The target was O-acetylhomoserine sulfhydrylase / O-succinylhomoserine sulfhydrylase, although the sequence used may represent only one domain. Its binding site combined loops and helices, with nonpolar side chains lying among charged ones.

Target sequence: MLITDDEGLDRLLDAETIAVVGCSTTPGKAAHDVPAYLQEHGYRVIPVNPYADEILGERAYDAVGDVEETIDLVDVFRPSEEVPEILDAVRERHASRGDAGAAWLQLGISHDEAATNAAADGIDVVQDRCIKVEHGRLRGEK

Starting minibinder, 91 residues long: SREVLRELIQKIEQAMQIIREHPDGQSGEVIDILAQIYVNRRYIPEHIAEGIKAIYVKLFFVEDTPRARRKAYQKAYELLRQYKRELEALL

Predicted structure:
Amino acid sequence: MLITDDEGLDRLLDAETIAVVGCSTTPGKAAHDVPAYLQEHGYRVIPVNPYADEILGERAYDAVGDVEETIDLVDVFRPSEEVPEILDAVRERHASRGDAGAAWLQLGISHDEAATNAAADGIDVVQDRCIKVEHGRLRGEK
Amino acid sequence: SREVLRELIQKIEQAMQIIREHPDGQSGEVIDILAQIYVNRRYIPEHIAEGIKAIYVKLFFVEDTPRARRKAYQKAYELLRQYKRELEALL
Repeated sequence: MLITDDEGLDRLLDAETIAVVGCSTTPGKAAHDVPAYLQEHGYRVIPVNPYADEILGERAYDAVGDVEETIDLVDVFRPSEEVPEILDAVRERHASRGDAGAAWLQLGISHDEAATNAAADGIDVVQDRCIKVEHGRLRGEK
Repeated sequence: SREVLRELIQKIEQAMQIIREHPDGQSGEVIDILAQIYVNRRYIPEHIAEGIKAIYVKLFFVEDTPRARRKAYQKAYELLRQYKRELEALL
């Protein structure tokens, strides 16, 4: 389902394990600091970045499909033009393993067609929102 | 409300101060502040809200070189100064 309201956003924040596609090794980038925030607030963060072996003290995987642990939510920090390929990987994993039932495209990242296709497969999709800011707003952080 | 507007103006000043102190944008605080302003966009004029989002997106995807970061953050500072003045005029 395409998620646009606070009830839906709050439900997705009940995720336990979050795979972060485009996770960065560089402190000061949103793609580093937002996953670090999630880690500090009790989420299991699994970095997905083919150019790093480890990020935020965690093993980094080359692709969503390679992640050994069950994934509740896939958080995306890549440009909008890459979203179709990323959501195709999420859809393939969802179909084959039954996990990764939610995808979150960060603020400034959206692709309506790809999001609609993933939603048709039963994946909940958030677009164009910062998960850190929404977590702070909905769960009592600033 | 006027109180929320004052808080958002203070957030813009905070971002501007961080840019003055760290002109290459190595701290993630500026991007985080812009996201916090944008989530409250209903309290500010739409053109400013969209301008804040545009700054956020530019900084989010900026090439990771000192020259590119400095250029992007200097432009962000100039735009934020302009938006701050426009918002202050609404009080």

Every structure and binding outcome described here came from computational prediction, and none was measured.

The starting binder engaged the site mainly through its second and third helices. From helix 2, Asp32 formed a salt bridge with target Lys132, Tyr38 lay against target Leu107, and Val39 met target Val133. From helix 3, Lys53 paired with target Asp128, Tyr56 also contacted target Leu107, and Phe60 and Phe61 sat around target Ile109. In the following loop, binder Asp64 rested on target Lys29. Each round made one swap in the template, meaning the best design up to that point, and was judged against it.

## Round 1: p.Asp64Glu

The swap p.Asp64Glu, in the binder loop after helix 3, left predicted binding about the same. Aspartate had rested against target Lys29, and glutamate, longer by one methylene group, kept that contact while adding a salt bridge to the lysine. Exposed charge pairs compete with water and restrict flexible side chains, which may explain why the addition brought no clear benefit. The template kept Asp64.

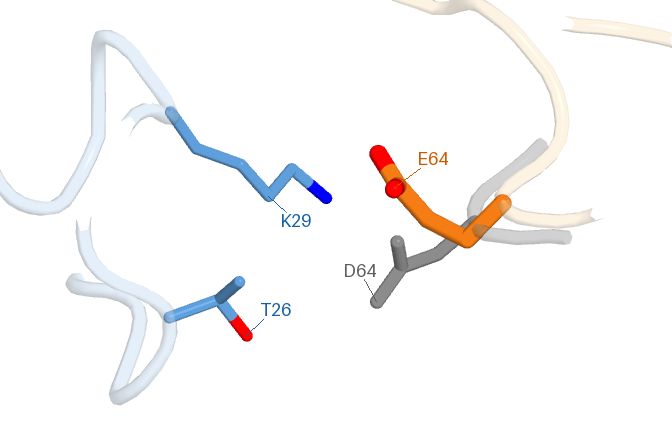
Close-up of p.Asp64Glu, with the old side chain in gray, the new one in orange, and target Thr26 and Lys29 in blue. In every panel, a dashed line is a polar contact in that particular model; only those that persist from model to model count as bonds in the text.

## Round 2: p.Gln36Gly

With p.Gln36Gly in helix 2, the design was expected to be a much weaker binder. Glutamine had only grazed target Val133, yet the glycine variant could not be placed reliably on the target. So faint a contact did not explain the loss. Glycine makes a backbone more flexible and may have destabilized the helix carrying binder Asp32, Tyr38 and Val39.

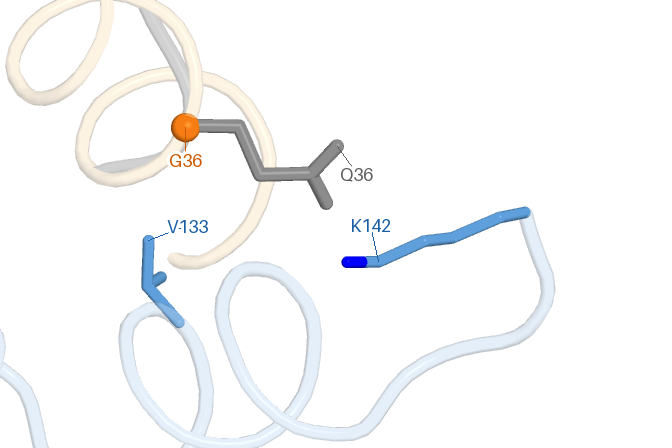
The binder swap p.Gln36Gly with target Val133 and Lys142.

## Round 3: p.Ala35Ile

Also in helix 2, p.Ala35Ile was predicted to impair binding severely. Alanine's methyl group had lightly touched target Leu107, Cys130 and Val133, whereas isoleucine yielded no trustworthy bound arrangement. Those largely nonpolar neighbours should have suited isoleucine chemically, so its branched bulk was the likelier problem.

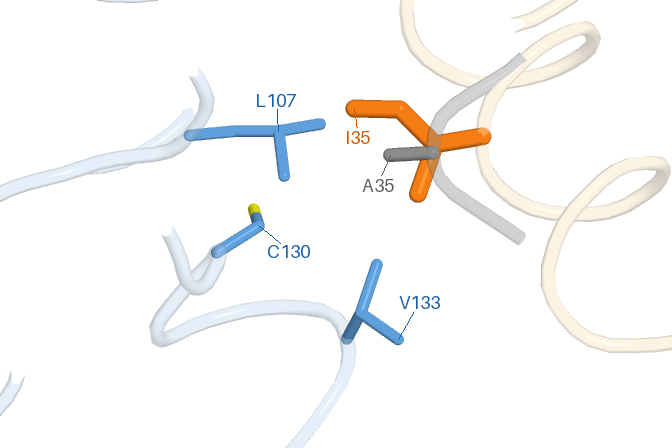
Target Leu107, Cys130 and Val133 around the binder swap p.Ala35Ile.

## Round 4: p.Ala35Tyr

The p.Ala35Tyr variant underperformed the template by a wide margin in silico. Alanine's glancing contacts with target Leu107, Cys130 and Val133 gave way to an uncertain complex. If helix 2 ran close to the target here, a rigid aromatic ring could hardly have fitted without pushing the surfaces apart.

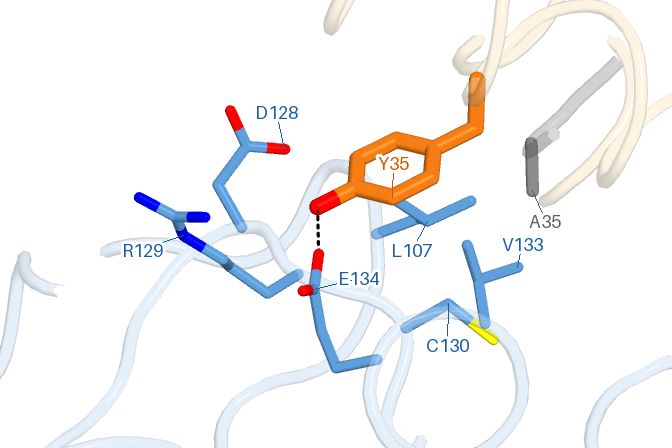
View of p.Ala35Tyr with target residues including Leu107, Asp128, Cys130 and Val133.

## Round 5: p.Phe61Tyr

In helix 3, p.Phe61Tyr was expected to reduce affinity greatly. Phenylalanine had nestled against target Arg78, Pro79 and Ile109, and with tyrosine the binder had no dependable placement. The two side chains differ only by a hydroxyl group, which suggested that the ring tip lacked either spare room or a hydrogen-bonding partner.

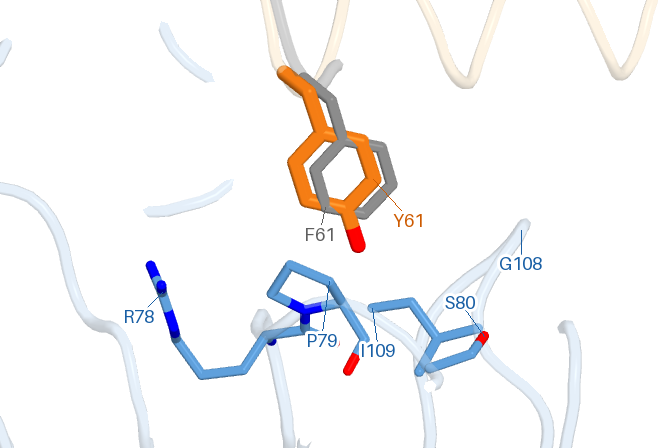
The swap p.Phe61Tyr beside target Arg78, Pro79, Ser80, Gly108 and Ile109.

## Round 6: p.Phe60Tyr

One residue earlier in helix 3, p.Phe60Tyr was predicted to impair binding sharply. The original ring had lain against target Ala30, Phe77 and Ile109, and the variant gave no convincing complex. None of those target side chains can hydrogen bond to a hydroxyl as water does, so burying one among them was probably costly.

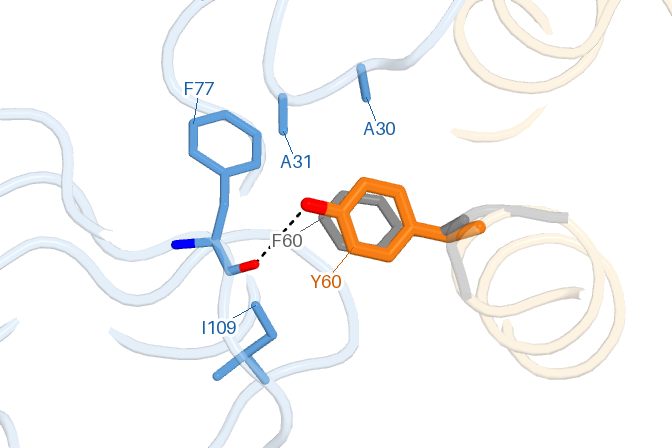
Target Ala30, Ala31, Phe77 and Ile109 near the binder swap p.Phe60Tyr.

## Round 7: p.Asp64Gly

The loop swap p.Asp64Gly produced what was expected to be a weaker binder. Aspartate had leaned on target Lys29, while glycine held no consistent contact with the target. Removing the side chain may have cost both that contact and some of the loop's conformational restraint.

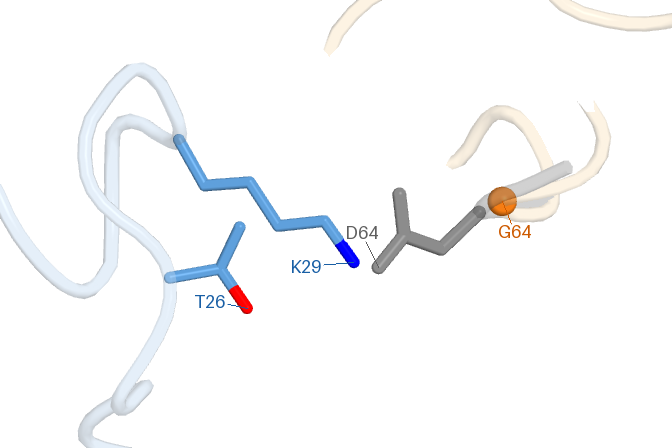
Close-up of p.Asp64Gly with target Thr26 and Lys29.

## Round 8: p.Ala35Met

Back in helix 2, p.Ala35Met was expected to reduce affinity substantially. Where alanine had brushed target Leu107, Cys130 and Val133, methionine left the binding mode unresolved. Methionine is flexible, unbranched and comfortable in helices, so its result, alongside those of isoleucine and tyrosine, pointed to size as the shared difficulty. Light contact had apparently not meant empty space.

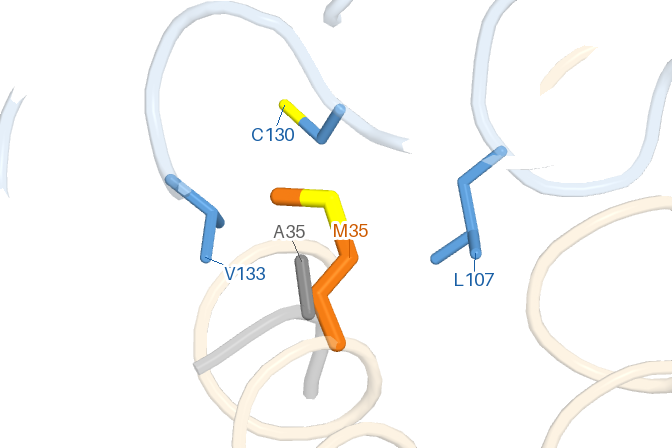
The binder swap p.Ala35Met among target Leu107, Cys130 and Val133.

## Round 9: p.Phe61Val

The design carrying p.Phe61Val underperformed heavily in silico. Without the ring that had met target Arg78, Pro79 and Ile109, no reliable complex emerged. Valine is nonpolar but short and less favorable in a helix, and it probably could not span the same surface. Together with the tyrosine result, this implied that shape mattered as well as hydrophobicity.

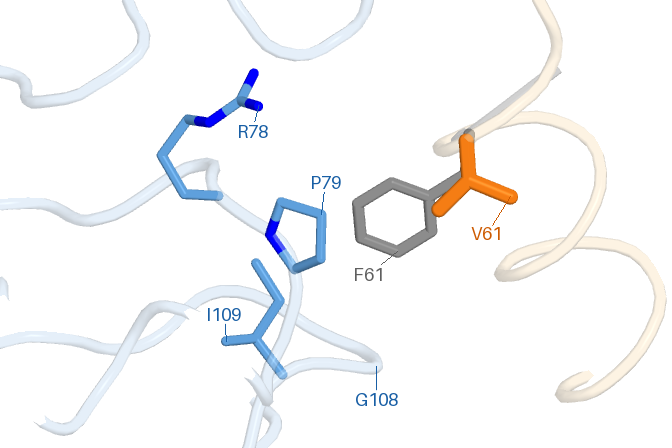
View of p.Phe61Val with target Arg78, Pro79, Gly108 and Ile109.

## Round 10: p.Phe60Trp

A far weaker binder was expected from p.Phe60Trp. Phenylalanine had fitted against target Ala30, Phe77 and Ile109, but the tryptophan variant could not be positioned with any certainty. Its fused rings probably exceeded the available space, so being aromatic did not appear sufficient at this point on helix 3.

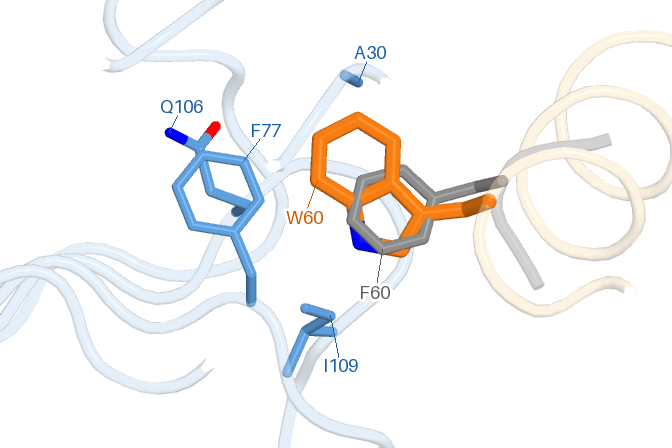
The swap p.Phe60Trp alongside target Ala30, Phe77, Gln106 and Ile109.

## Round 11: p.Phe60Leu

With p.Phe60Leu, the design roughly matched the template in silico. Leucine retained the packing against target Phe77, though not that against Ala30 or Ile109. Elsewhere, binder Val57 gained contact with target Gly108, and binder Asp64 formed a hydrogen bond to target Thr26. These adjustments may have compensated for the smaller side chain. A ring thus seemed dispensable here, but without a clear gain the template kept Phe60.

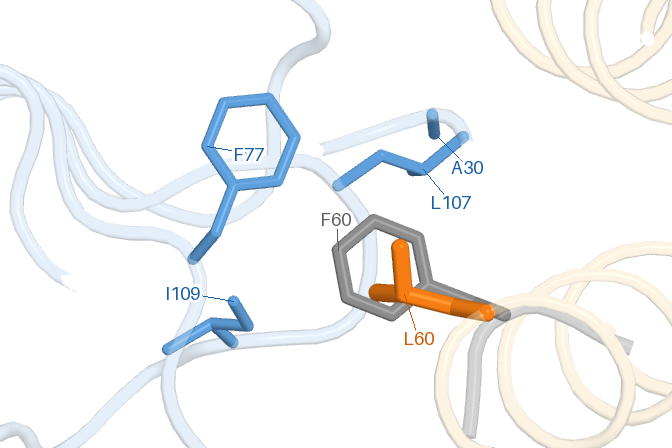
Target Ala30, Phe77, Leu107 and Ile109 around p.Phe60Leu.

## Round 12: p.Asp32Ala

The helix 2 swap p.Asp32Ala was predicted to impair binding greatly. Aspartate had formed a salt bridge with target Lys132, and once its carboxylate was gone the binder's placement became uncertain. Alanine generally stabilizes helices, which made the lost charge pair a more plausible cause than a damaged fold. Unlike the bridge added in round 1, this one seemed to anchor the interface.

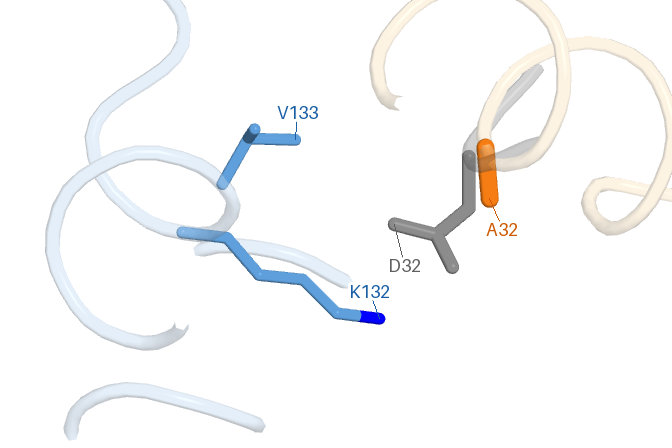
Close-up of p.Asp32Ala with target Lys132 and Val133.

## Round 13: p.Phe60Val

In helix 3, p.Phe60Val was expected to reduce affinity. Phenylalanine's packing against target Ala30, Phe77 and Ile109 dwindled to faint touches on target Lys29 and Ala30. Binder Val57 gained contact with target Gly108, as it had in the leucine variant. Leucine, however, had still reached target Phe77, and valine's shorter reach may have accounted for the difference.

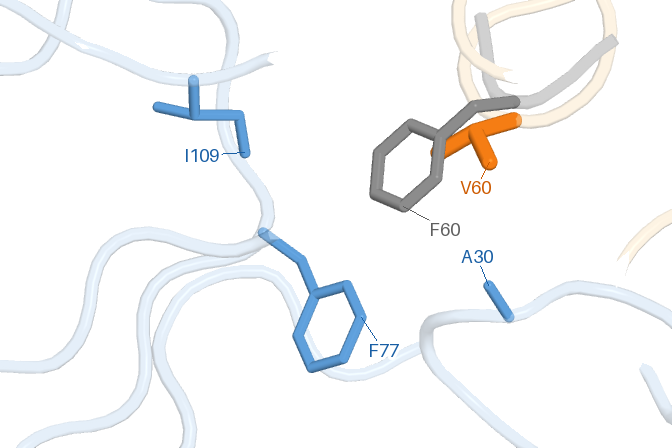
The binder swap p.Phe60Val beside target Ala30, Phe77 and Ile109.

## Round 14: p.Asp64Ser

Predicted affinity was essentially unchanged by p.Asp64Ser, and the swap was not kept. Serine only skimmed target Lys29, against which aspartate had packed. Since aspartate, glutamate and serine performed alike, neither negative charge nor close packing appeared necessary. In hindsight, extra loop flexibility was the better explanation for the glycine result.

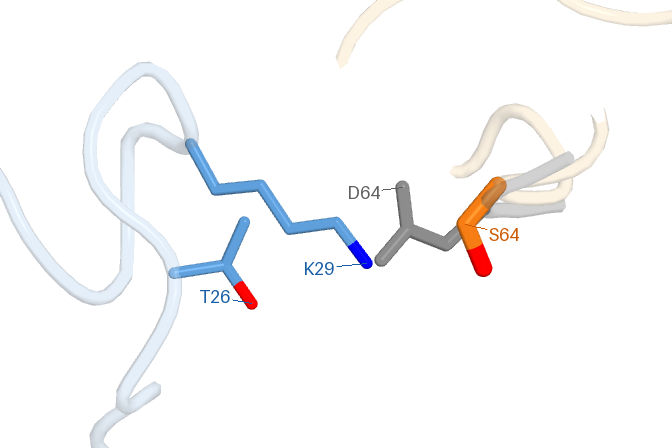
Target Thr26 and Lys29 near the binder swap p.Asp64Ser.

## Round 15: p.Ser27Pro

At the start of helix 2, p.Ser27Pro was predicted to improve binding. Proline, like serine, made only a marginal contact with target Gly28. The gains lay elsewhere, as binder Gln26 settled against target Gly28 and binder Asp64 formed a salt bridge with target Lys29. Proline restricts the backbone and is often well accommodated in the first turn of a helix, so it may have steadied this region in a useful orientation. This variant became the template.

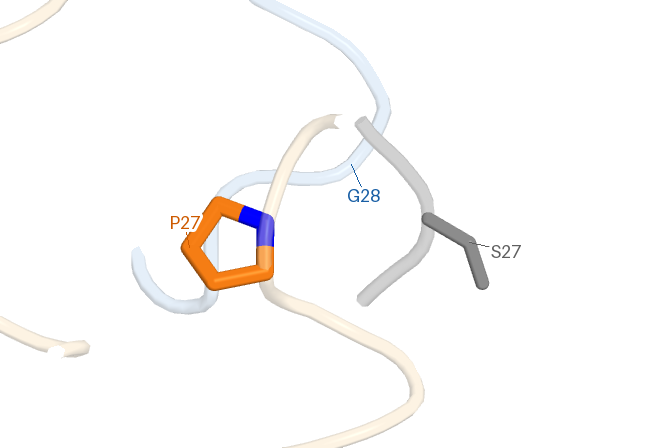
The swap p.Ser27Pro near target Gly28, with the old binder superimposed on the new pose.

## Round 16: p.Tyr56His

Adding p.Tyr56His in helix 3 gave a design that outperformed the Pro27 template in silico. Histidine lay against target Leu107 just as tyrosine had, and binder Asp32 now packed against target Lys132 in addition to their salt bridge. The smaller ring may have let the binder seat more closely, although the contact at position 56 did not itself explain the gain. The template carried both Pro27 and His56 forward.

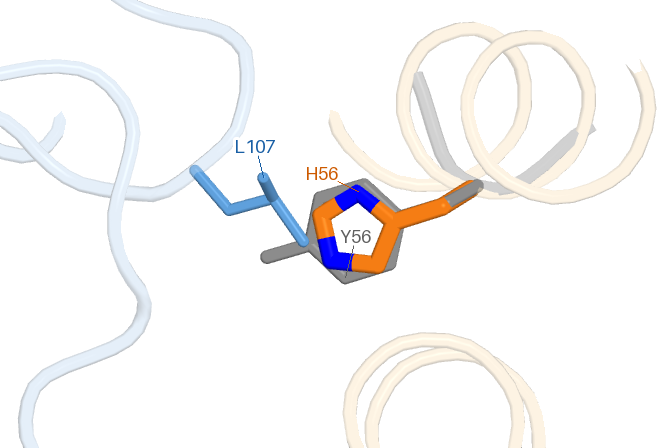
Close-up of p.Tyr56His with target Leu107.

## Round 17: p.His56Trp

The swap p.His56Trp was expected to make the template a much weaker binder. Histidine had rested on target Leu107, whereas tryptophan gave no credible bound structure. Across histidine, tyrosine and tryptophan, predicted binding declined as the side chain grew, consistent with limited room beside the target leucine. Binder His56 was retained.

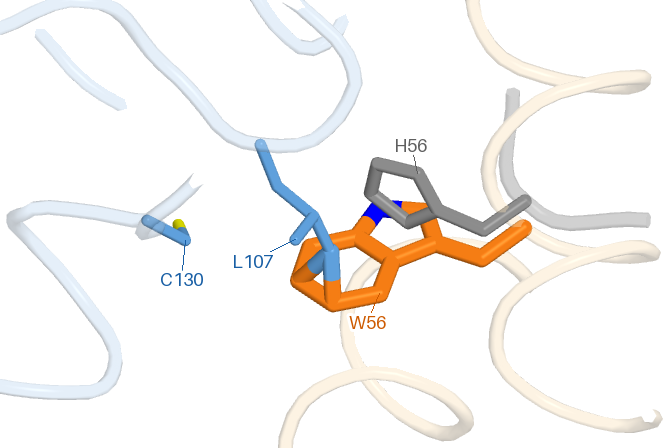
View of p.His56Trp with target Leu107 and Cys130.

## Round 18: p.Phe61Tyr

Made this time in the template containing Pro27 and His56, p.Phe61Tyr was again predicted to impair binding severely. The variant could now be placed on the target, but tyrosine packed only against target Pro79, having lost phenylalanine's contacts with Arg78 and Ile109. This suggested that the hydroxyl displaced the ring from its seat, and the swap was discarded.

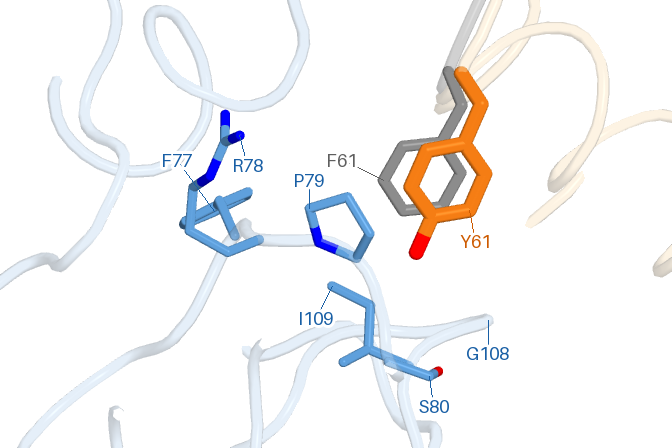
The binder swap p.Phe61Tyr with target residues including Phe77, Arg78, Pro79 and Ile109.

## The resulting design

The best design overall carried p.Ser27Pro and p.Tyr56His, and it was expected to be a much stronger binder than the starting sequence.

Final sequence: SREVLRELIQKIEQAMQIIREHPDGQPGEVIDILAQIYVNRRYIPEHIAEGIKAIHVKLFFVEDTPRARRKAYQKAYELLRQYKRELEALL

Its interface was predicted with confidence and preserved the starting pattern of contacts. Near the beginning of helix 2, binder Gln26 lay against target Gly28, the binder's own Gly28 shared a backbone hydrogen bond with that same target glycine, and binder Ile31 met target Ala30.

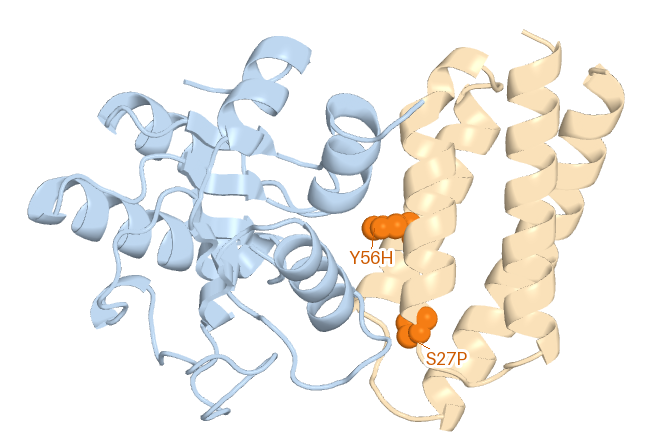
The whole final complex, with the target in pale blue, the binder in pale orange, and side chains that differ from the start as orange spheres.

## What the target favored

The predictions favored a closely fitted nonpolar contact from binder helix 3. Position 61 did best with phenylalanine against target Arg78, Pro79 and Ile109, while position 60 accepted phenylalanine or leucine, both of which reached target Phe77. Tyrosine and valine were disfavored at both positions, as was tryptophan at 60. Beside target Leu107, the compact ring of histidine was preferred at binder position 56 over tyrosine and especially tryptophan.

On binder helix 2, the predictions favored proline at 27, a negatively charged aspartate at 32 to pair with target Lys132, and a small alanine at 35. Binder Tyr38, Val39 and Lys53 also contacted the target but were never varied, so their requirements remained unknown. Loop position 64 was permissive, accepting aspartate, glutamate or serine. Beyond the ill-fitting side chains on helix 3, the predictions argued against adding bulk at 35, removing the charge at 32, and placing glycine at 36 or 64.